# Side-chain replacements in a minibinder against a Photobacterium plasmid stabilization system protein

The target was the plasmid stabilization system protein from Photobacterium.

Target sequence: MKETKLISLSTFENTTFDLIDYFSQWNDANKVIERVEKLIEQFESTVLDNPEMYPICQDIRELFGVANYRIFKSNGLKIVYRYDVSRRVVYAMLMLSDKQDMQKTLIDYCIVHK

Starting binder sequence: SEEERYYKIFKAGLSAFKALRRLKRENPGNKELIAKADFKMKKARQALQYRTEGDDEKAEEAAKLALS

Predicted complex (target, then binder):
Amino acid sequence: MKETKLISLSTFENTTFDLIDYFSQWNDANKVIERVEKLIEQFESTVLDNPEMYPICQDIRELFGVANYRIFKSNGLKIVYRYDVSRRVVYAMLMLSDKQDMQKTLIDYCIVHK
Amino acid sequence: SEEERYYKIFKAGLSAFKALRRLKRENPGNKELIAKADFKMKKARQALQYRTEGDDEKAEEAAKLALS
């Protein structure tokens, strides 16, 4: 059986660093980074085993009319990802906190040259 | 694989960021170690950006420095 692959997109990497930069202004940066690292480890160990078990991202469905993006949540943070069934690839798209406006963030990172 | 390599670069960037923040808090006078951690973090972020832009040569140059 082929293992599911993980590909991280630049938007995921950039939003991860931006989230850490932002929250480190008011919190212990090492604790913020550890929280992010734990979320990523949980994502790797659970989502790759069962990529379709997590809820469809309703904000993306509402904004773009697509239902193949999903959310993995833990401890006030979330990873938006897409699963390509035919290739067996999980694409990590965004790292967000529960406090961030999902629709604004999707617009900020998904709009290219309007 | 190349995807695995660049995921390792992302993880290395997080580790360097963590080291940079710890040094700034606990050892702010150690400017050499702070600069080293900052350099590694920046090279990891540059490698990831160049890969996204399709500049494979610059991405690999930065990736090697991020891992050094």

Nothing was measured in the lab, so all structures and effects on binding are model predictions.

## Design 1: L48K

L48, on the binder's second helix, rested against target E13. Lysine here was predicted to be very damaging, and the starting design remained the template. The variant could not be placed reliably on the target, perhaps because a charge sits poorly where a nonpolar side chain had been tucked in.

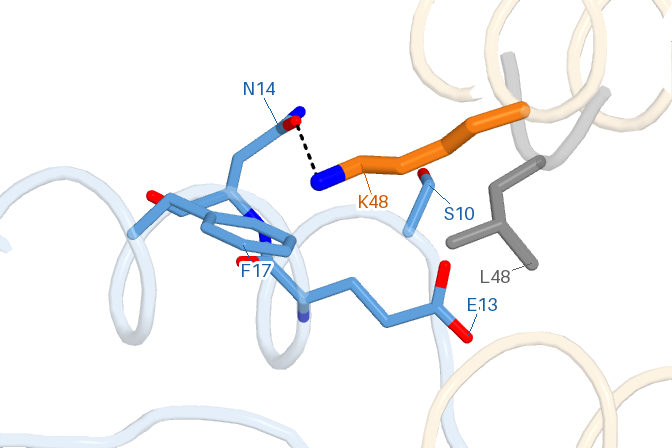
L48K near target S10, E13, N14 and F17, with the old side chain gray, the new one orange and target residues blue. These views use one predicted model apiece and draw its polar contacts as dashes; the text follows the consensus of the predictions, so the two can differ.

## Design 2: L14P

L14, in the binder's first helix, touched target F17. Predicted affinity fell sharply with proline, and no dependable binding mode emerged. Proline lacks the backbone NH needed for helical hydrogen bonding, so it probably distorted the helix carrying most of the interface.

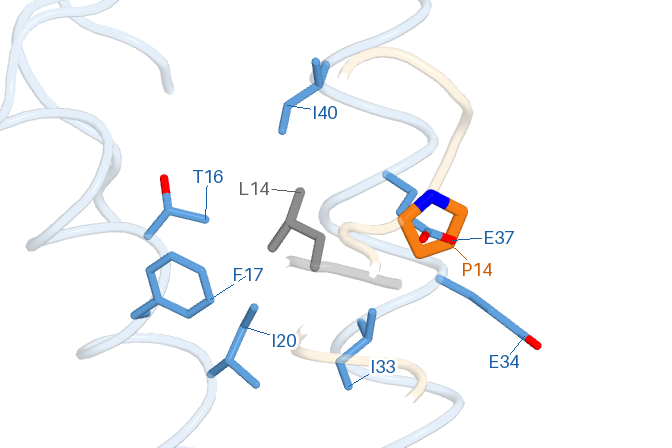
L14P laid onto the template's pose, near target F17, I20, I33 and E37.

## Design 3: R45K

On the second helix, binder R45 lay against target F17 and formed a salt bridge with target D21. Lysine was predicted to weaken binding. It kept both contacts, but binder R51 lost its salt bridge to target E13, so the cost may have been indirect.

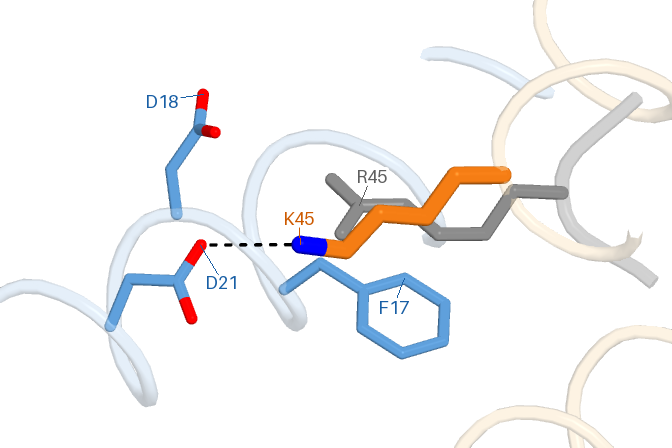
R45K with target F17, D18 and D21.

## Design 4: F10V

F10, on the binder's first helix, nestled among target F12, E13, T16, F17 and I40. Valine was predicted to impair binding severely. The complex became uncertain, plausibly because valine is too short to fill this largely hydrophobic pocket.

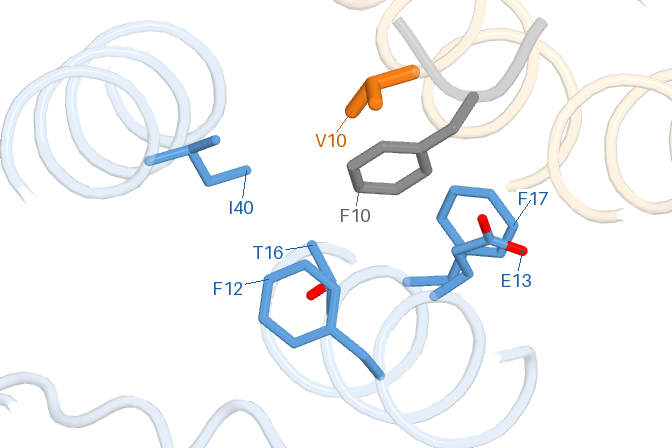
F10V among target F12, E13, T16, F17 and I40.

## Design 5: F17E

The binder's own F17, on the first helix, contacted target F17, I20 and I33. With glutamate, predicted affinity increased, and this design became the template. Binder E17 still touched target I33 but sat near the like-charged target D21. Binder K18 lost contact with target E34, and binder R51 lost its salt bridge to target E13. These contacts do not explain the gain.

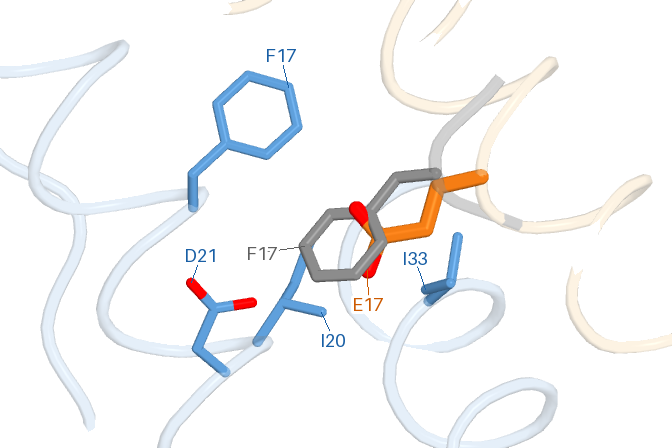
Binder replacement F17E with target F17, I20, D21 and I33.

## Design 6: R51Y

Binder R51, on the second helix, now had no lasting partner on the target. Tyrosine was predicted to be advantageous and was carried forward. It found no steady partner either, while binder L14 slipped off target F17 and binder R45 lost its salt bridge to target D21. The reason for the benefit was unclear.

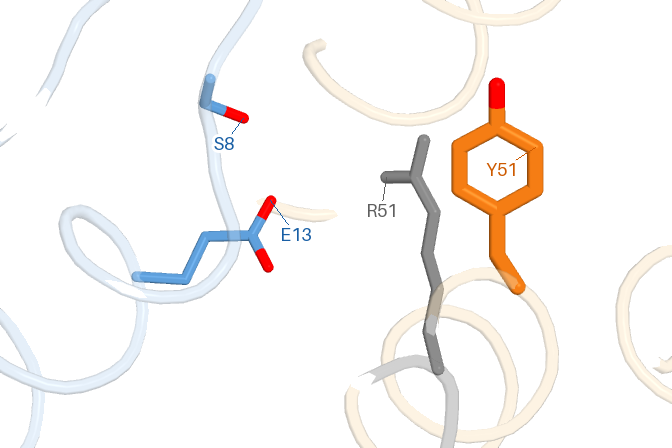
R51Y with target S8 and E13.

## Design 7: E4S

Near the start of the first helix, binder E4 leaned on target K5. Serine was predicted to weaken binding greatly and left no trustworthy arrangement of the pair. A negative charge beside that lysine may have helped orient the binder.

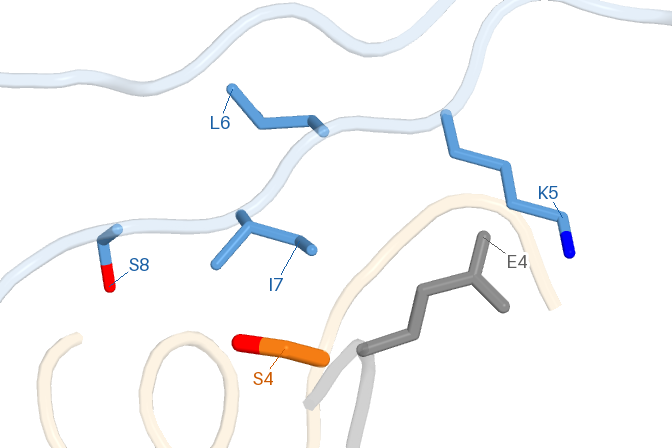
E4S beside target K5, L6, I7 and S8.

## Design 8: T52L

T52, on the binder's second helix, touched only target S10. Predicted affinity rose markedly with leucine, which joined the template. L52 reached target S10, T11, N14 and Y109, suggesting that the larger nonpolar side chain covered a patch threonine had left open.

Elsewhere, binder L14 regained target F17, binder R45 regained its salt bridge to target D21, and a backbone hydrogen bond linked binder L48 to target N14. Binder Y7 no longer packed against target E44.

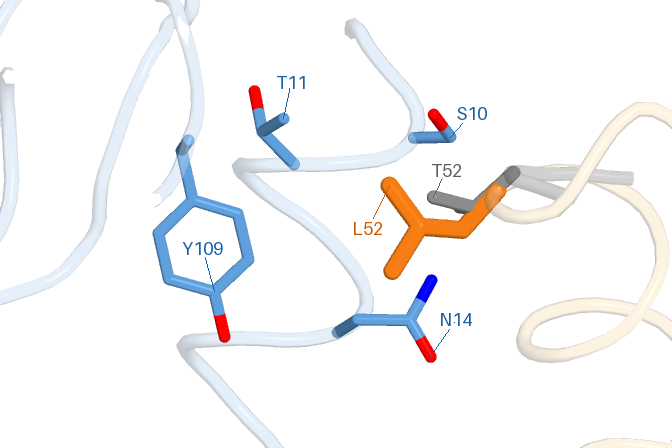
T52L with target S10, T11, N14 and Y109, the old binder laid onto the new pose.

## Design 9: R25Y

Late in the first helix, binder R25 formed a salt bridge with D28 in a target loop. Tyrosine was predicted to be highly damaging. It made no stable contact, and binder K18 stopped packing against target E37. Losing the charge pair was the likely cause.

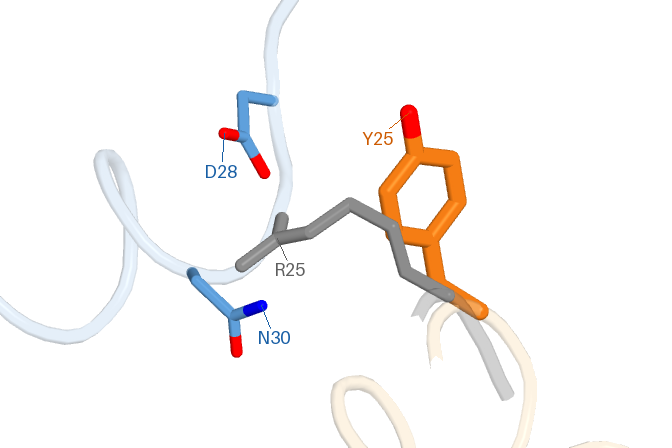
R25Y with target D28 and N30.

## Design 10: R21Y

One helical turn earlier, binder R21 rested on target A29. Predicted affinity decreased steeply with tyrosine. The ring still met A29, and binder Y7 regained its packing against target E44. However, binder K18 and Y51 lost their packing with target E37 and S10 respectively, and the backbone hydrogen bond between binder L48 and target N14 disappeared. The bulky ring may have shifted the whole binder.

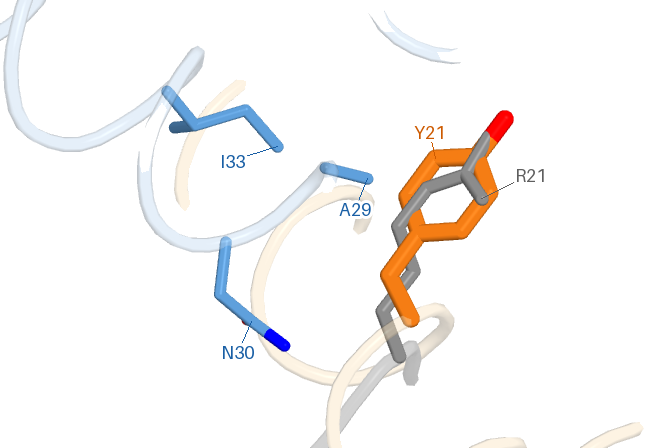
R21Y with target A29, N30 and I33.

## Design 11: E4L

In this template, binder E4 only grazed target K5. Leucine was predicted to impair binding heavily and, like serine, gave no reliable complex. Since leucine suits helices well, the missing charge seems the likelier shared cause, although so light a contact is thin evidence.

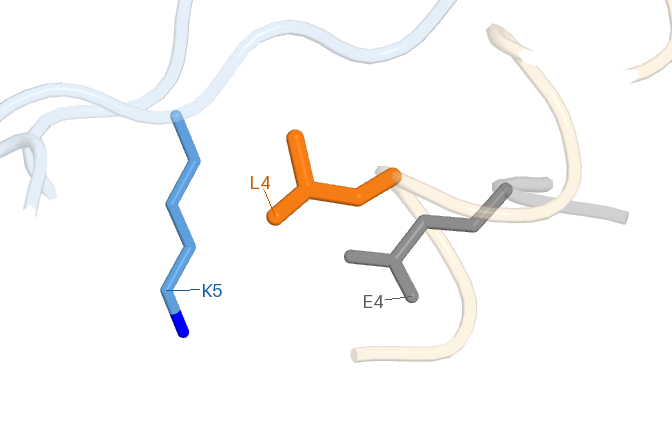
E4L beside target K5.

## Design 12: E17F

Binder E17 touched target I33 and lay close to target D21. Restoring the starting phenylalanine was predicted to be severely damaging. No convincing placement was found, even though the starting design had accommodated this ring. Its effect apparently depended on the replacements made since.

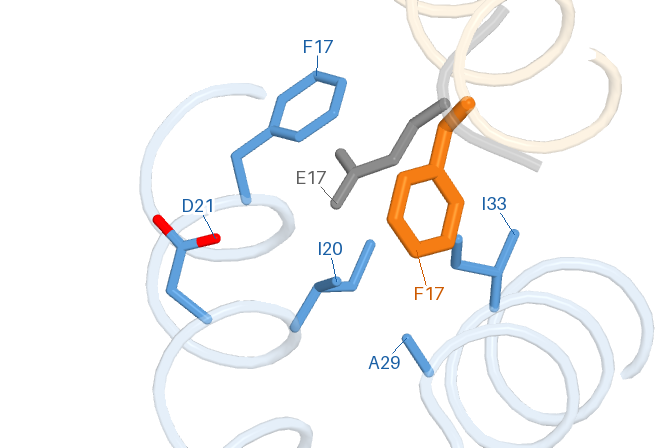
E17F laid onto the template's pose, with target F17, I20, D21, A29 and I33.

## Design 13: E17Q

Glutamine kept the shape of binder E17, which lay against target I33, while removing the charge near target D21. Predicted affinity fell a long way. The binder adopted a different pose, with Q17 hydrogen bonded to target E37. One possibility is that glutamate's charge had discouraged this alternative, which would bring it up against another acid.

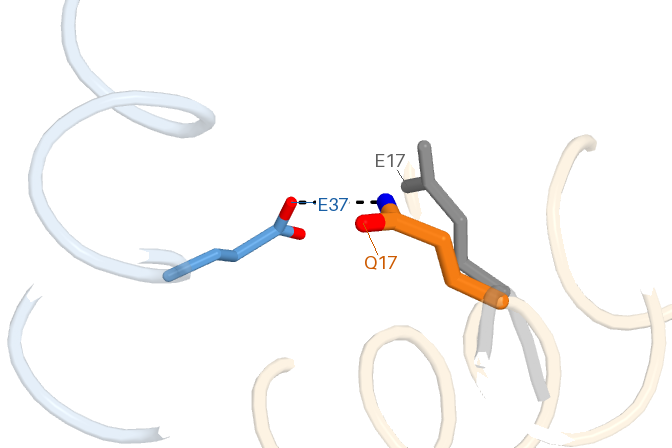
E17Q with target E37, the old binder laid onto the new pose.

## Design 14: L52M

Binder L52 sat against target S10, T11, N14 and Y109. Methionine was predicted to weaken binding substantially. It touched the same residues, so the contacts alone offer no explanation. Leucine's branched, less flexible shape may simply have fitted better.

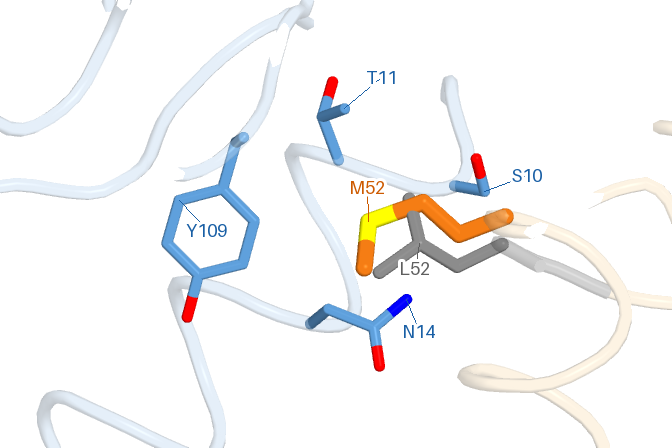
L52M with target S10, T11, N14 and Y109.

## Design 15: Y51R

By now, binder Y51 had settled against target S10. Returning to arginine was predicted to improve binding, and the template was updated. R51 only brushed S10, leaving the gain unexplained. Opposite swaps had each been favored at this position, so the preference probably depended on context, including the neighboring binder L52.

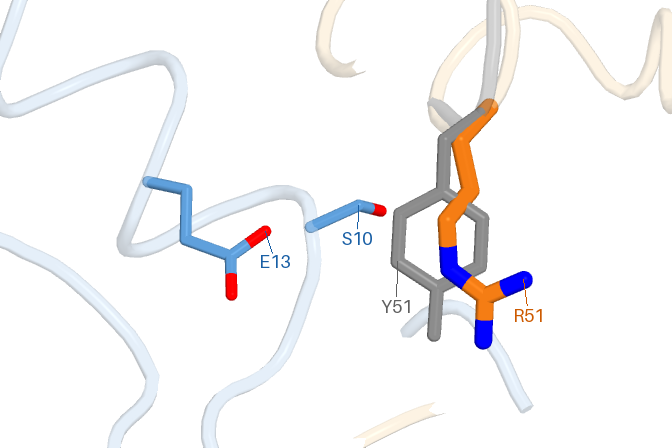
Y51R with target S10 and E13.

## Design 16: E3M

Binder E3, at the start of the first helix, lay against I7 in a target strand. Predicted affinity decreased with methionine, although that contact survived. A more hydrophobic side chain brought no new partner, and it may have cost the stabilization that an acidic residue gives a helix's N-terminus.

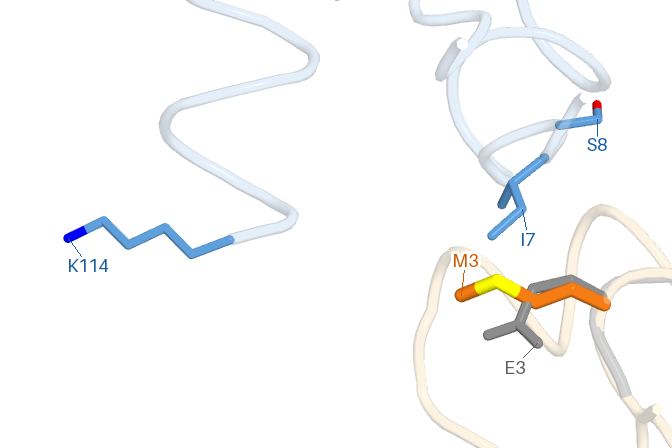
E3M with target I7, S8 and K114.

## Design 17: R21K

Binder R21 was still in contact with target A29. Lysine was predicted to be tolerated, with essentially no change, and the template kept arginine. K21 touched A29 too. Taken with the tyrosine result, this suggests that a long, flexible, positive side chain suits the position.

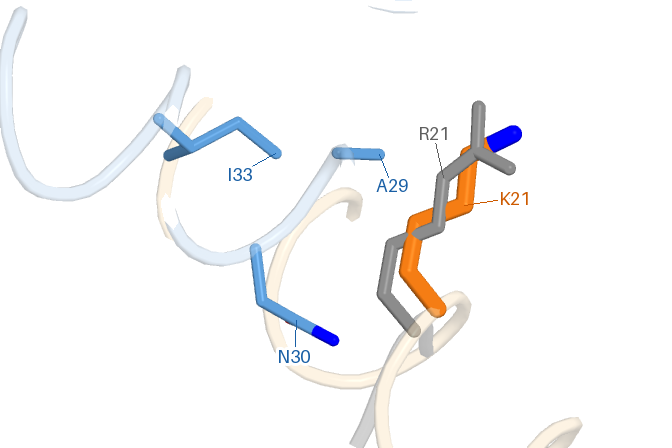
R21K with target A29, N30 and I33.

## Design 18: L52Y

In the current template, binder L52 contacted target S10, T11, N14 and H113. Tyrosine was predicted to impair binding greatly. It retained only S10, and binder L48 lost its backbone hydrogen bond with target N14, while a new one joined binder R22 to target N30. The ring was probably too large to sit where leucine had.

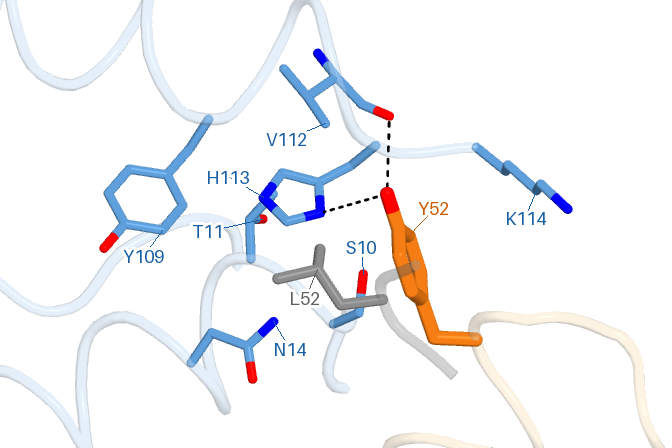
L52Y with target S10, T11, N14, Y109 and H113.

## Design 19: E17V

Binder E17 remained against target I33 and near target D21. Valine was predicted to weaken binding and was not kept. It preserved the I33 contact and removed the like-charge pairing, but binder R22 lost a salt bridge to target E34. Glutamate's advantage may therefore have come from how the helix sat overall.

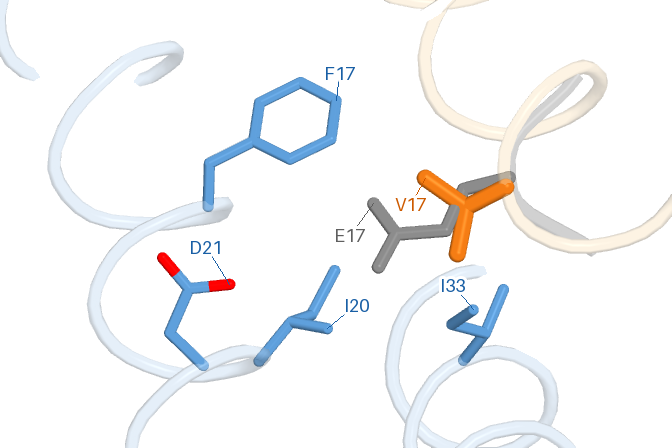
E17V with target F17, I20, D21 and I33.

## The best design and what the target wants

The best was design 15, which differed from the start by F17E/T52L. It was predicted to bind far more strongly than the starting binder, and its interface was modelled with confidence.

Final sequence: SEEERYYKIFKAGLSAEKALRRLKRENPGNKELIAKADFKMKKARQALQYRLEGDDEKAEEAAKLALS

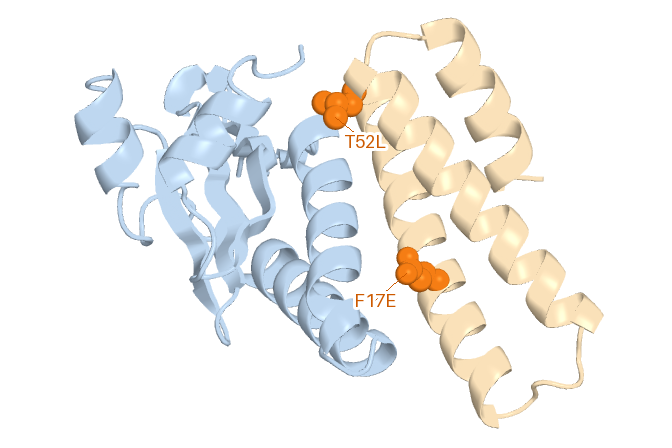
The final complex, with the target pale blue, the binder pale orange and the F17E/T52L side chains as orange spheres.

The predictions favor a nonpolar center on the binder: a large aromatic at position 10 for the pocket around target F12, F17 and I40, with L14 against target F17 and L48 against target E13 and F17. At binder position 52 they strongly favor leucine, covering target S10, T11 and N14, over threonine, methionine or tyrosine.

Around that center, they favor positive side chains facing the target's acids, notably binder R25 with target D28 and binder R45 with target D21. Arginine or lysine serves at binder position 21. Binder K11, K18 and R22 paired with target E44, E37 and E34, and binder Y7 hydrogen bonded to target E44, but none of these was varied. Glutamate is preferred at binder positions 3, 4 and 17, even though the last lies near a like charge, while the choice at 51 appears to depend on context.

The predictions argue against proline within the binder's first helix, a small residue at 10, lysine at 48, and tyrosine at 21, 25 or 52. They also advise caution with seemingly conservative replacements such as R45K, E17Q and L52M.